Side-chain changes in a minibinder against a Polynucleobacter protein

The target is an organic solvent tolerance-like N-terminal domain-containing protein from Polynucleobacter, possibly represented here by a single domain. The site is a surface of strands and their adjoining loops, approached by a helical minibinder of 64 residues.

Target sequence: MYGYHIHHMNKYIWLVGPILMLSSFSTSGQSTVSLNLLCQINGEITSMAVSGVTTVPIKDTTMSILVEKGVISISDGQNYFSNKMRAAFSQDTIFASDEWKQGDNDNRKQYLEINRNTGMVRVTKDITFENPTIVLSAKASGNCEKLANKKKF

Starting binder: MSEKDIEELFEFLLQLYAPFEGNPEAKEKFKKMIKPIIKELEDEYPNSPAFQKIVELYEKVKKQ

A model of the two together, with the target as the first chain:
């Protein structure tokens, strides 16, 4: 089972937007953090093309987040945001970002941010096709709760 | 865009539509989303099997 995204993570961490450029990267040792989070998110997906722009909602979506050994794994029932990314940590925040090509001209960019104190989550995913340019931009936010319980099944 | 790119676009549109299938309030929003995409692709990729799937999805949404 092949995971493209992990072998590119160091390169794309530097390409994360201005928020991470303002963040301190001096918080070593955060790779031992282990978290299992269940999140409820809402947001929207915007389709952007020269011929038109349309937005549809993301409503009441459950998103599962596992942070283990410095890797953050995201899964959601609709598969909008599913990915595996290298996590970066600060005192108050967990960050992750990735950028990759899925197809030949299908550039994808993803960002995740979790507030460690409040449990607030923000997640984005941008998909850009070329020739012609079509952009699909998903963004959502919500709240996460820590799962301590073992599976019932 | 390659055929693979158009296939990825179709799969994403299908993922977006699936939870709203049969929902009349969502119908107009998905029609408005898919139609511009068809307009962007129809001149250069009319014979793409993946593009034809996008057209079929659009027609399905219209008929609901």
């Amino acid at each position: 089972m092949y995971g493209y995204h992990i072998h590119h993570m160091n390169k794309y961490i530097w390409l994360v937007g201005p928020i991470l450029m303002l963040s301190s990267f001096s918080t070593s040792g955060q790779s031992t953090v282990s978290l299992n989070l269940l999140c409820q998110i809402n947001g929207e997906i915007t389709s952007m093309a020269v011929s038109g722009v349309t937005t549809v909602p993301i409503k009441d979506t459950t998103m599962s987040i596992l942070v283990e050994k410095g890797v953050i794994s995201i899964s959601d029932g609709q598969n909008y945001f599913s990915n595996k990314m290298r996590a970066a940590f600060s005192q108050d925040t967990i960050f992750a970002s990735d950028e990759w090509k899925q197809g030949d001209n299908d550039n994808r960019k993803q960002y995740l941010e979790i507030n460690r104190n409040t449990g607030m989550v923000r997640v984005t995913k941008d998909i850009t096709f070329e020739n012609p340019t079509i952009v699909l931009s998903a963004k959502a936010s919500g709240n996460c709760e820590k799962l301590a319980n073992k599976k019932k099944f | 865009m390659s055929e693979k790119d158009i296939e990825e676009l179709f799969e994403f549109l299908l993922q977006l539509y699936a939870p709203f299938e049969g929902n009349p309030e969502a119908k107009e929003k998905f029609k408005k989303m898919i139609k511009p995409i068809i307009k962007e692709l129809e001149d250069e990729y009319p014979n793409s099997p993946a593009f034809q799937k996008i057209v079929e999805l659009y027609e399905k949404v219209k008929k609901q």

At the outset, the binder's first helix lies against target I45, I127, F129 and L136, and its second crosses target S47, T54, V56 and the loop at S51. All structures and binding changes are computed by a predictive model, and none is measured in the laboratory. Each mutant is compared with the reference, the best design up to that point. Edited positions always belong to the binder.

1. The first mutant changes A to R at position 26 and P to N at position 36, both in the second helix. A26 has no steady contact, while P36 rests on target S51 and G52. The pair is expected to enhance affinity and becomes the reference. R26 reaches target V56 and P57, and N36 stays against S51. The longer side chain may extend the interface and removing proline may ease the helix, but their contributions cannot be separated.

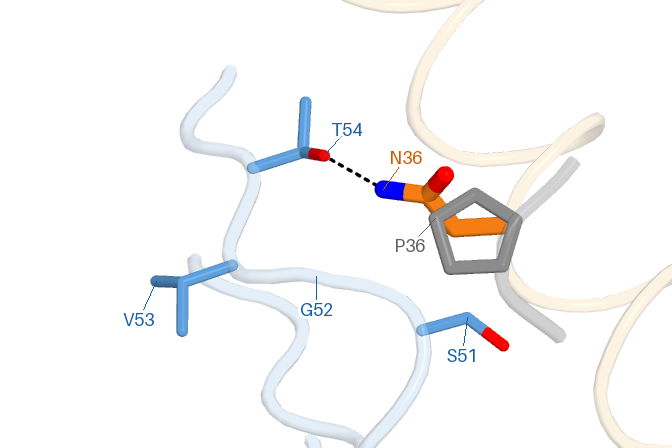
P to N at position 36 beside target S51, G52 and T54, with the old side chain gray, the new one orange and target residues blue. Dashes in these pictures mark polar contacts in a single prediction; the description keeps to bonds found in a majority of the models.

2. Q to Y at position 15 is paired with E to K at position 40. Q15 grazes target Q78 to Y80; E40 lies on A49, V50, S51 and I134, hydrogen-bonding to the V50 backbone and to S51. This mutant is predicted to bind far more weakly. Y15 gains a hydrogen bond to target N79, while K40 loses the glutamate's bonds and lies on P132 and I134. A long cationic chain may suit that nonpolar spot poorly, although the tyrosine could also be responsible.

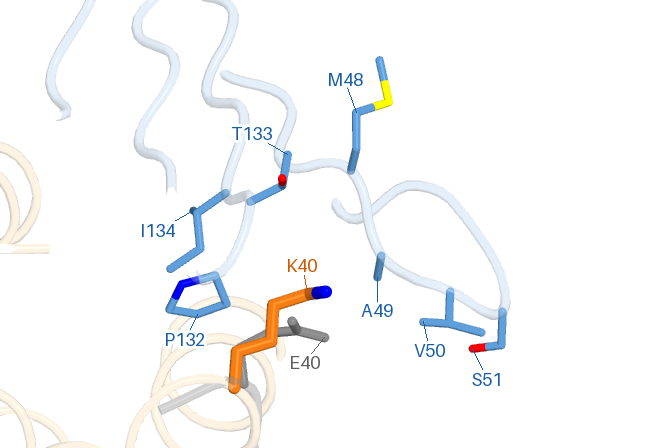
E to K at position 40, near target V50, S51, P132 and I134.

3. K to L is introduced at both positions 32 and 39, where the lysines respectively touch target T54 and skim S51. Predicted binding is essentially unchanged, and the reference stands. The leucines reproduce those contacts, suggesting that neither positive charge matters much here.

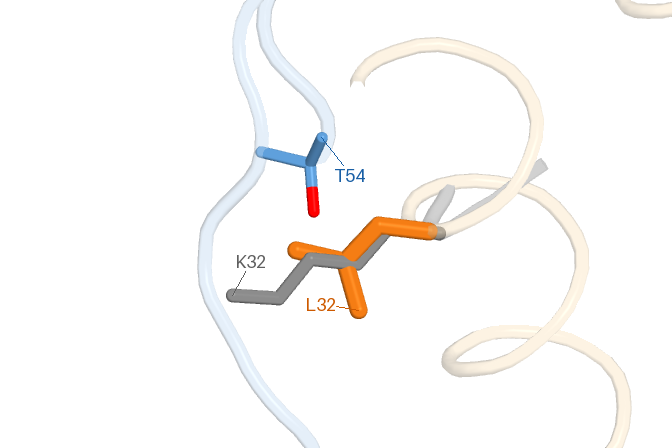
K to L at position 32, next to target T54.

4. Here the edits are N to E at position 36, which contacts target S51, and L to S at position 41, which contacts P132. The mutant is far inferior by the score. The model cannot place it reliably, so its contacts are unknown. Replacing a hydrophobic leucine with polar serine could loosen the helix's packing, but the added charge is not excluded as a cause.

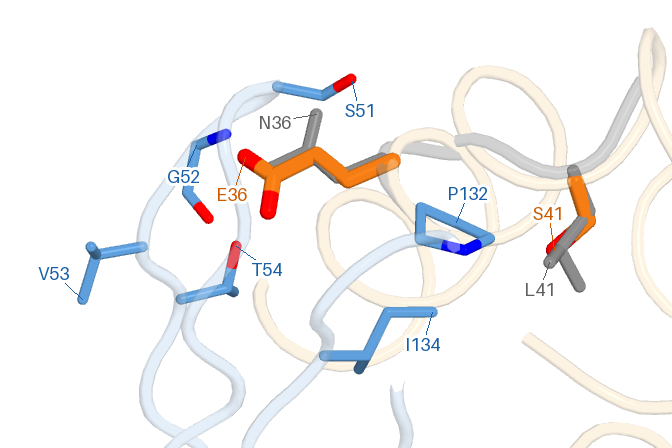
N to E at position 36 and L to S at position 41, overlaid on the earlier pose near target S51, G52, P132 and I134.

5. Position 41, on target P132, now goes from L to A, together with E to Y at position 44, which has no stable contact. Expected affinity stays about level, and neither edit is kept. A41 still meets P132, and Y44 covers N131 and P132, while binder M1 loses its hold on both. Leucine is thus dispensable in this combination, perhaps because the tyrosine compensates.

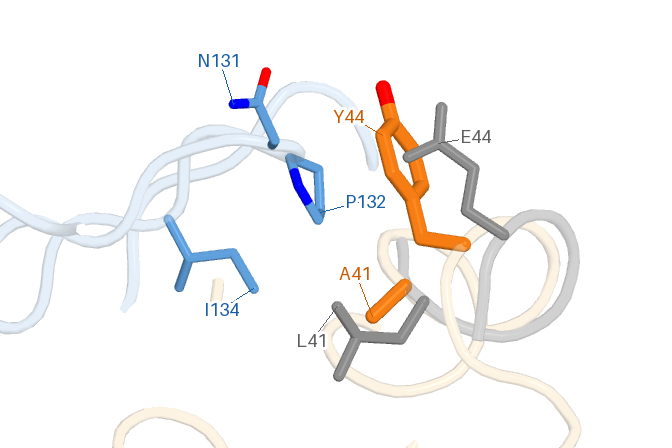
L to A at position 41 and E to Y at position 44, with target N131, P132 and I134.

6. D to Y at position 5 accompanies Y to T at position 45. D5 lies on target F129, near the like-charged D106, and binder Y45 hydrogen-bonds to the backbone of target N131. The edits are predicted to diminish binding greatly. Y5 spreads over target N105, F129, E130 and P132, while T45 makes no lasting contact. Binder M1 loses F129 and its backbone bonds to E130 and N131, suggesting that the new ring displaces the amino terminus.

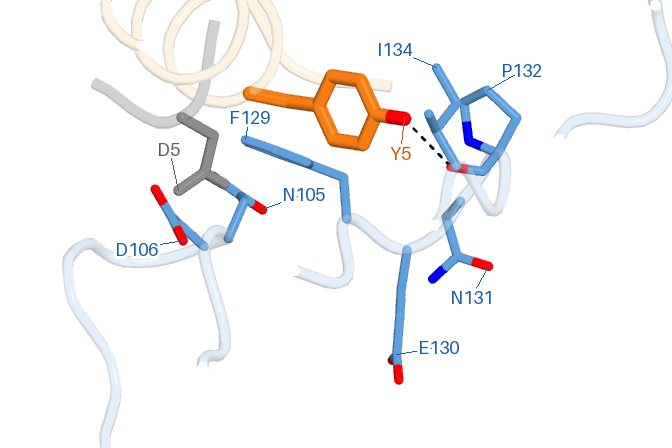
D to Y at position 5, among target N105, F129, E130 and P132.

7. This mutant combines M to S at position 33 with E to W at position 40. M33 sits on target S47, T54 and V56, and E40 bonds to the V50 and S51 region. It is a much poorer predicted binder, with no dependable placement on the target. Serine may leave a gap over the strands, tryptophan may crowd the loop, or both.

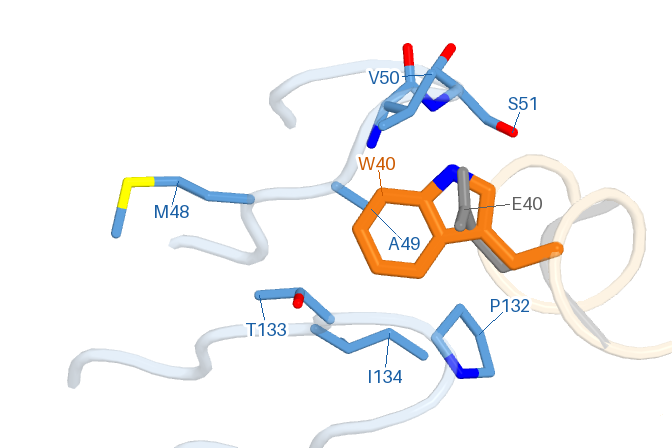
E to W at position 40, superimposed on the earlier pose beside target A49, S51, P132 and I134.

8. D to Y at position 5 returns, with N to H at position 36; the original residues touch target F129 and S51, respectively. The combination is expected to reduce affinity sharply. H36 hydrogen-bonds to target T54, but Y5 again occupies the F129 to P132 stretch, and binder M1 loses the same contacts as in mutant 6. The recurrence with a different partner edit implicates the tyrosine.

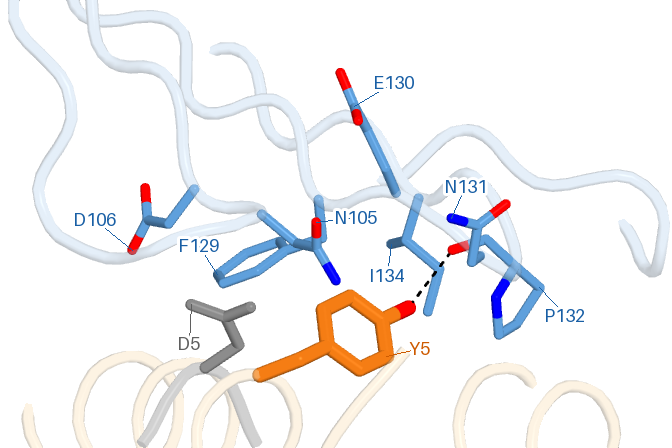
D to Y at position 5, with target F129, E130, N131 and P132.

9. L to F at position 9 is tested with E to M at position 44. L9 lies against target F129 and L136, whereas E44 has no regular partner. Binding is predicted to be much weaker. F9 adds target I134 and M44 reaches N131, while binder M1 leaves P132. These contacts do not readily explain the drop, though the rigid ring may be too large for the space that leucine fills.

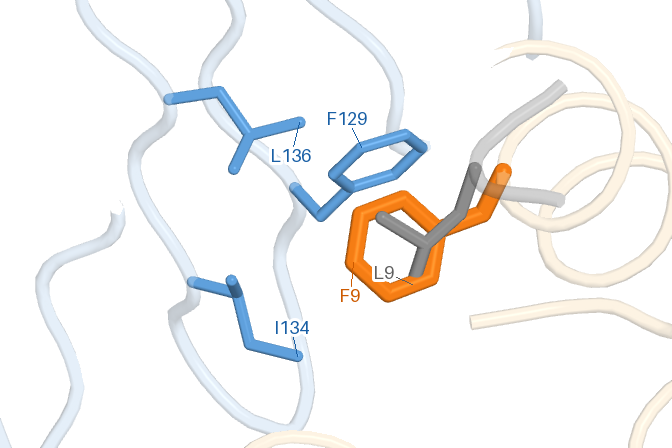
L to F at position 9, facing target F129, I134 and L136.

10. The edits are K to E at position 4 and Q to L at position 15, which only brush target Q102 and Q78 to Y80, respectively. The mutant is comparable to the reference by the score and is set aside. E4 remains peripheral, which may explain why charge reversal is tolerated. L15 settles on target Y80 and bonds to it through the backbone, without evident benefit.

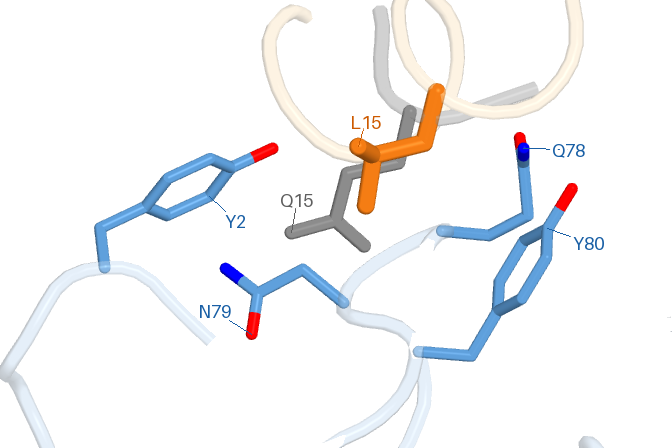
Q to L at position 15, near target Q78, N79 and Y80.

11. E to W at position 8 comes with K to A at position 29. E8 forms a salt bridge with target R108 and touches F129, close to the acidic D106; K29 skirts T54 to P57. Little change in affinity is expected, so the reference remains. A29 meets target V56, and W8 covers R108, I127, F129 and L136. Binder L9 loses F129 and L136, so the ring seems to trade one set of contacts for another.

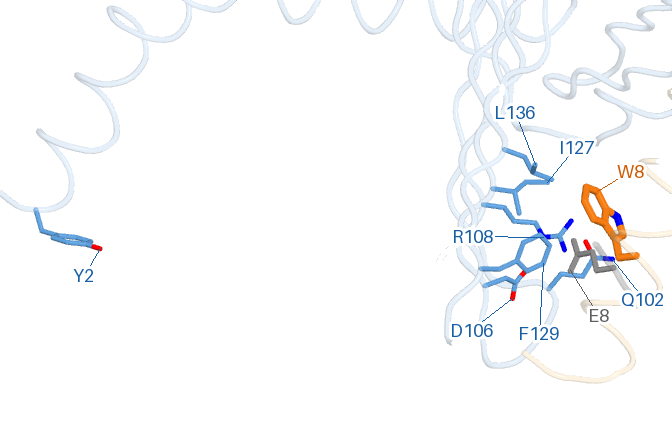
E to W at position 8, beside target R108, I127, F129 and L136.

12. L to V at position 16 is joined by E to A at position 40. L16 contacts target I45 and Y80, while E40 makes its hydrogen bonds at V50 and S51. This mutant is predicted to bind more tightly, and both edits pass into the new reference. V16 adds target V56, A40 makes only glancing contact, and binder D5 bonds to the backbone of target D104 and N105. Smaller side chains may let the helices seat better, or avoid partly burying a charge. Since the glutamate's bonds can be spared, their loss alone is unlikely to explain mutant 2.

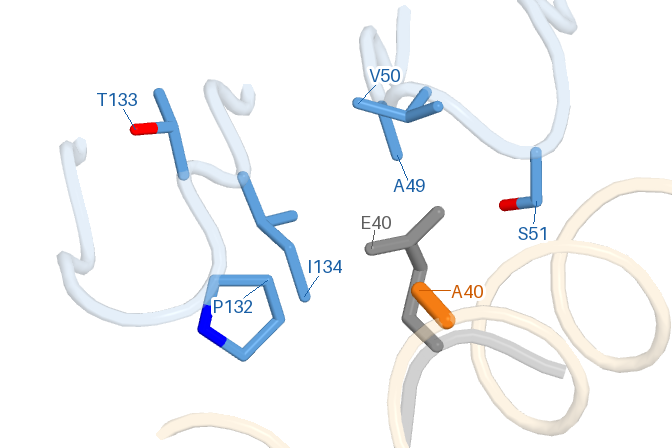
E to A at position 40, near target A49, S51, P132 and I134.

13. P to G at position 19, in the loop between the helices, is combined with K to E at position 31. Neither original residue steadily contacts the target. The result is an equivalent predicted binder, which is not retained. G19 makes a backbone hydrogen bond to target Q78 and E31 stays clear, while binder S2 and K4 lose contacts at target D104 and G103. Gains and losses may cancel.

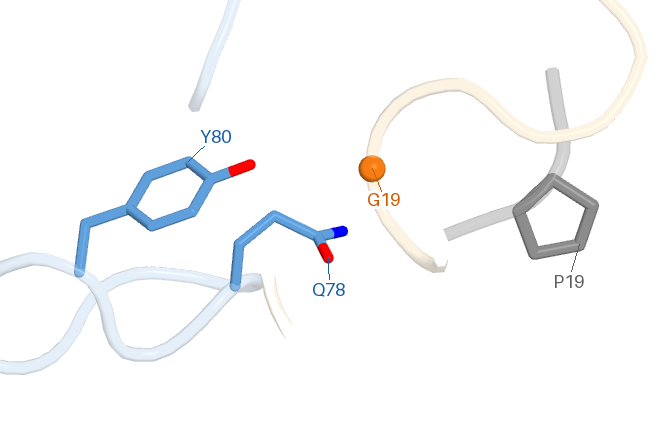
P to G at position 19 near target Q78 and Y80, with the old binder overlaid on the new pose.

14. A to K at position 18 is paired with N to E at position 36. A18 touches target Q78, and the backbone of N36 bonds to S51. Predicted affinity scarcely moves, leaving the reference in place. K18 loses Q78, while E36 keeps the bond, which needs no particular side chain, and adds G52. Tolerance of E36 points toward the serine in mutant 4, although the background now differs.

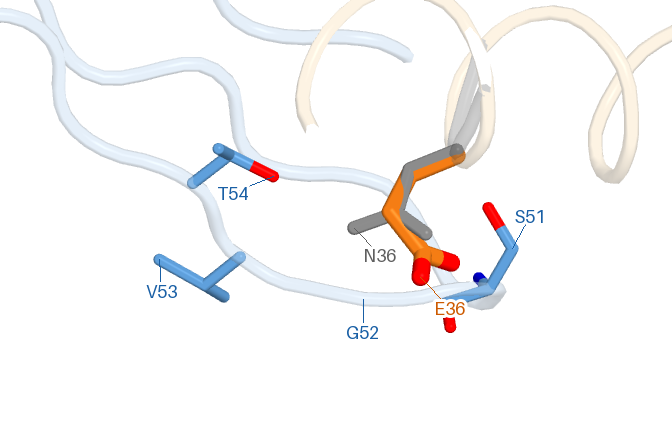
N to E at position 36, alongside target S51, G52 and T54.

15. The next edits are K to P at position 32, on target T54, and A to L at position 40, which lightly meets A49, S51, P132 and I134. The score is about the same, and neither is adopted. P32 keeps T54 despite proline's tendency to disturb helices. L40 settles on target S51, P132 and I134 as binder L41 loses I134, apparently redistributing the packing.

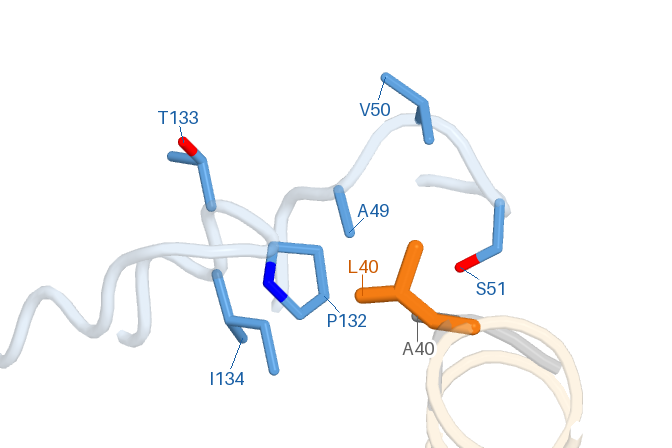
A to L at position 40, with target S51, P132 and I134.

16. K to Y at position 4 accompanies M to G at position 33. K4 lies on target G103 and D104, and M33 spans I45, S47, T54 and V56. The pair is predicted to diminish binding. Y4 retains only G103, and G33 hardly reaches the strands. Lost methionine packing is the likelier cause, consistent with mutant 7, though neither mutant isolates it.

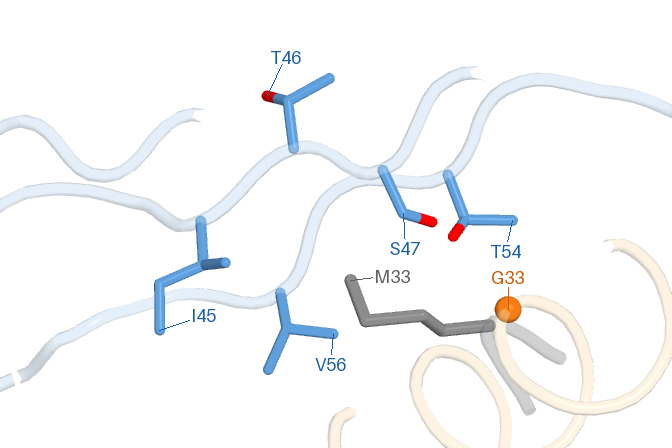
M to G at position 33, over target I45, S47, T54 and V56.

17. D to N at position 5 is made with F to R at position 12. D5 touches target F129 and bonds to the D104 and N105 backbone; F12 rests on I45, I127 and L136. The mutant is predicted to bind about as tightly, and the reference holds. N5, similar in size to aspartate, keeps F129 and the D104 bond. R12 retains I127 and L136, presumably through its aliphatic stem, and bonds to the N79 backbone, perhaps offsetting repulsion from target R108 and K125.

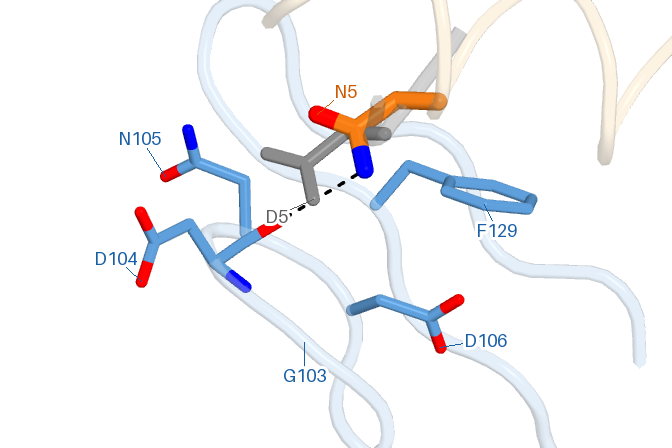
D to N at position 5, beside target D104, N105 and F129.

18. E to G at position 8 is combined with K to L at position 29. E8 touches target Q102 and F129 and pairs with R108, while K29 lies on T55 and V56. No appreciable change in affinity is expected, and the edits are left out. G8 bonds to R108 through its backbone, and L29 makes only faint contact. As in mutant 11, the salt bridge appears expendable, possibly because nearby target D106 repels the glutamate.

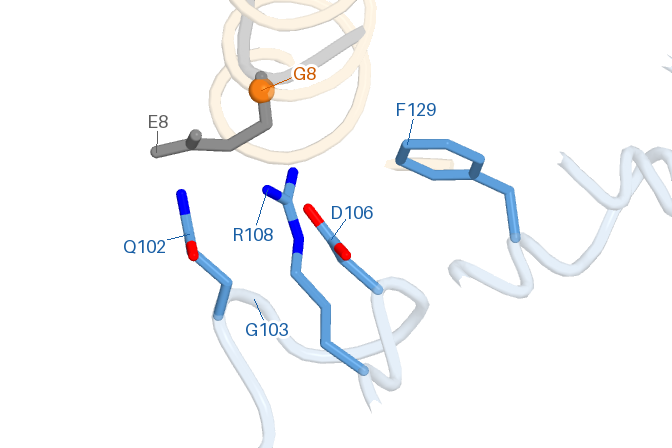
E to G at position 8, near target Q102, D106, R108 and F129.

The best design overall is mutant 12, which carries L to V at position 16, A to R at position 26, P to N at position 36 and E to A at position 40. It is a far better predicted binder than the starting design, and its modelled interface is confident.

Final binder: MSEKDIEELFEFLLQVYAPFEGNPERKEKFKKMIKNIIKALEDEYPNSPAFQKIVELYEKVKKQ

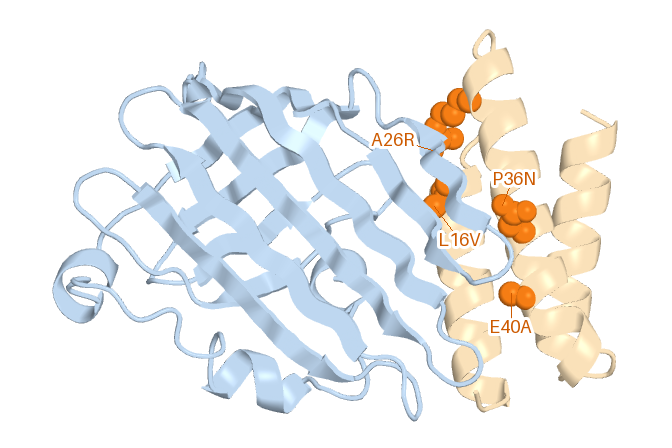
The final complex, with the target pale blue, the binder pale orange and side chains that differ from the start as orange spheres.

The predictions favor a binder that covers the target's hydrophobic strands with closely fitting side chains. Binder L9 and F12 meet target F129, I127, L136 and I45, although arginine is tolerated at position 12. Compact V16 and flexible M33 share target I45 and V56, and long R26 reaches V56, P57 and Y80. Position 41 suits a nonpolar residue against target P132, and position 40 accepts alanine or leucine. Aspartate or asparagine at position 5 leaves room for binder M1 to bond to the backbone of target E130 and N131. Positions 8, 29, 32 and 39 appear permissive.

The clearest thing to avoid is tyrosine at position 5, followed by a very small residue at position 33. Phenylalanine at 9, lysine or tryptophan at 40 and serine at 41 also warrant caution, although each appears only alongside another edit. On this target, the predictions favor a good fit over added bulk.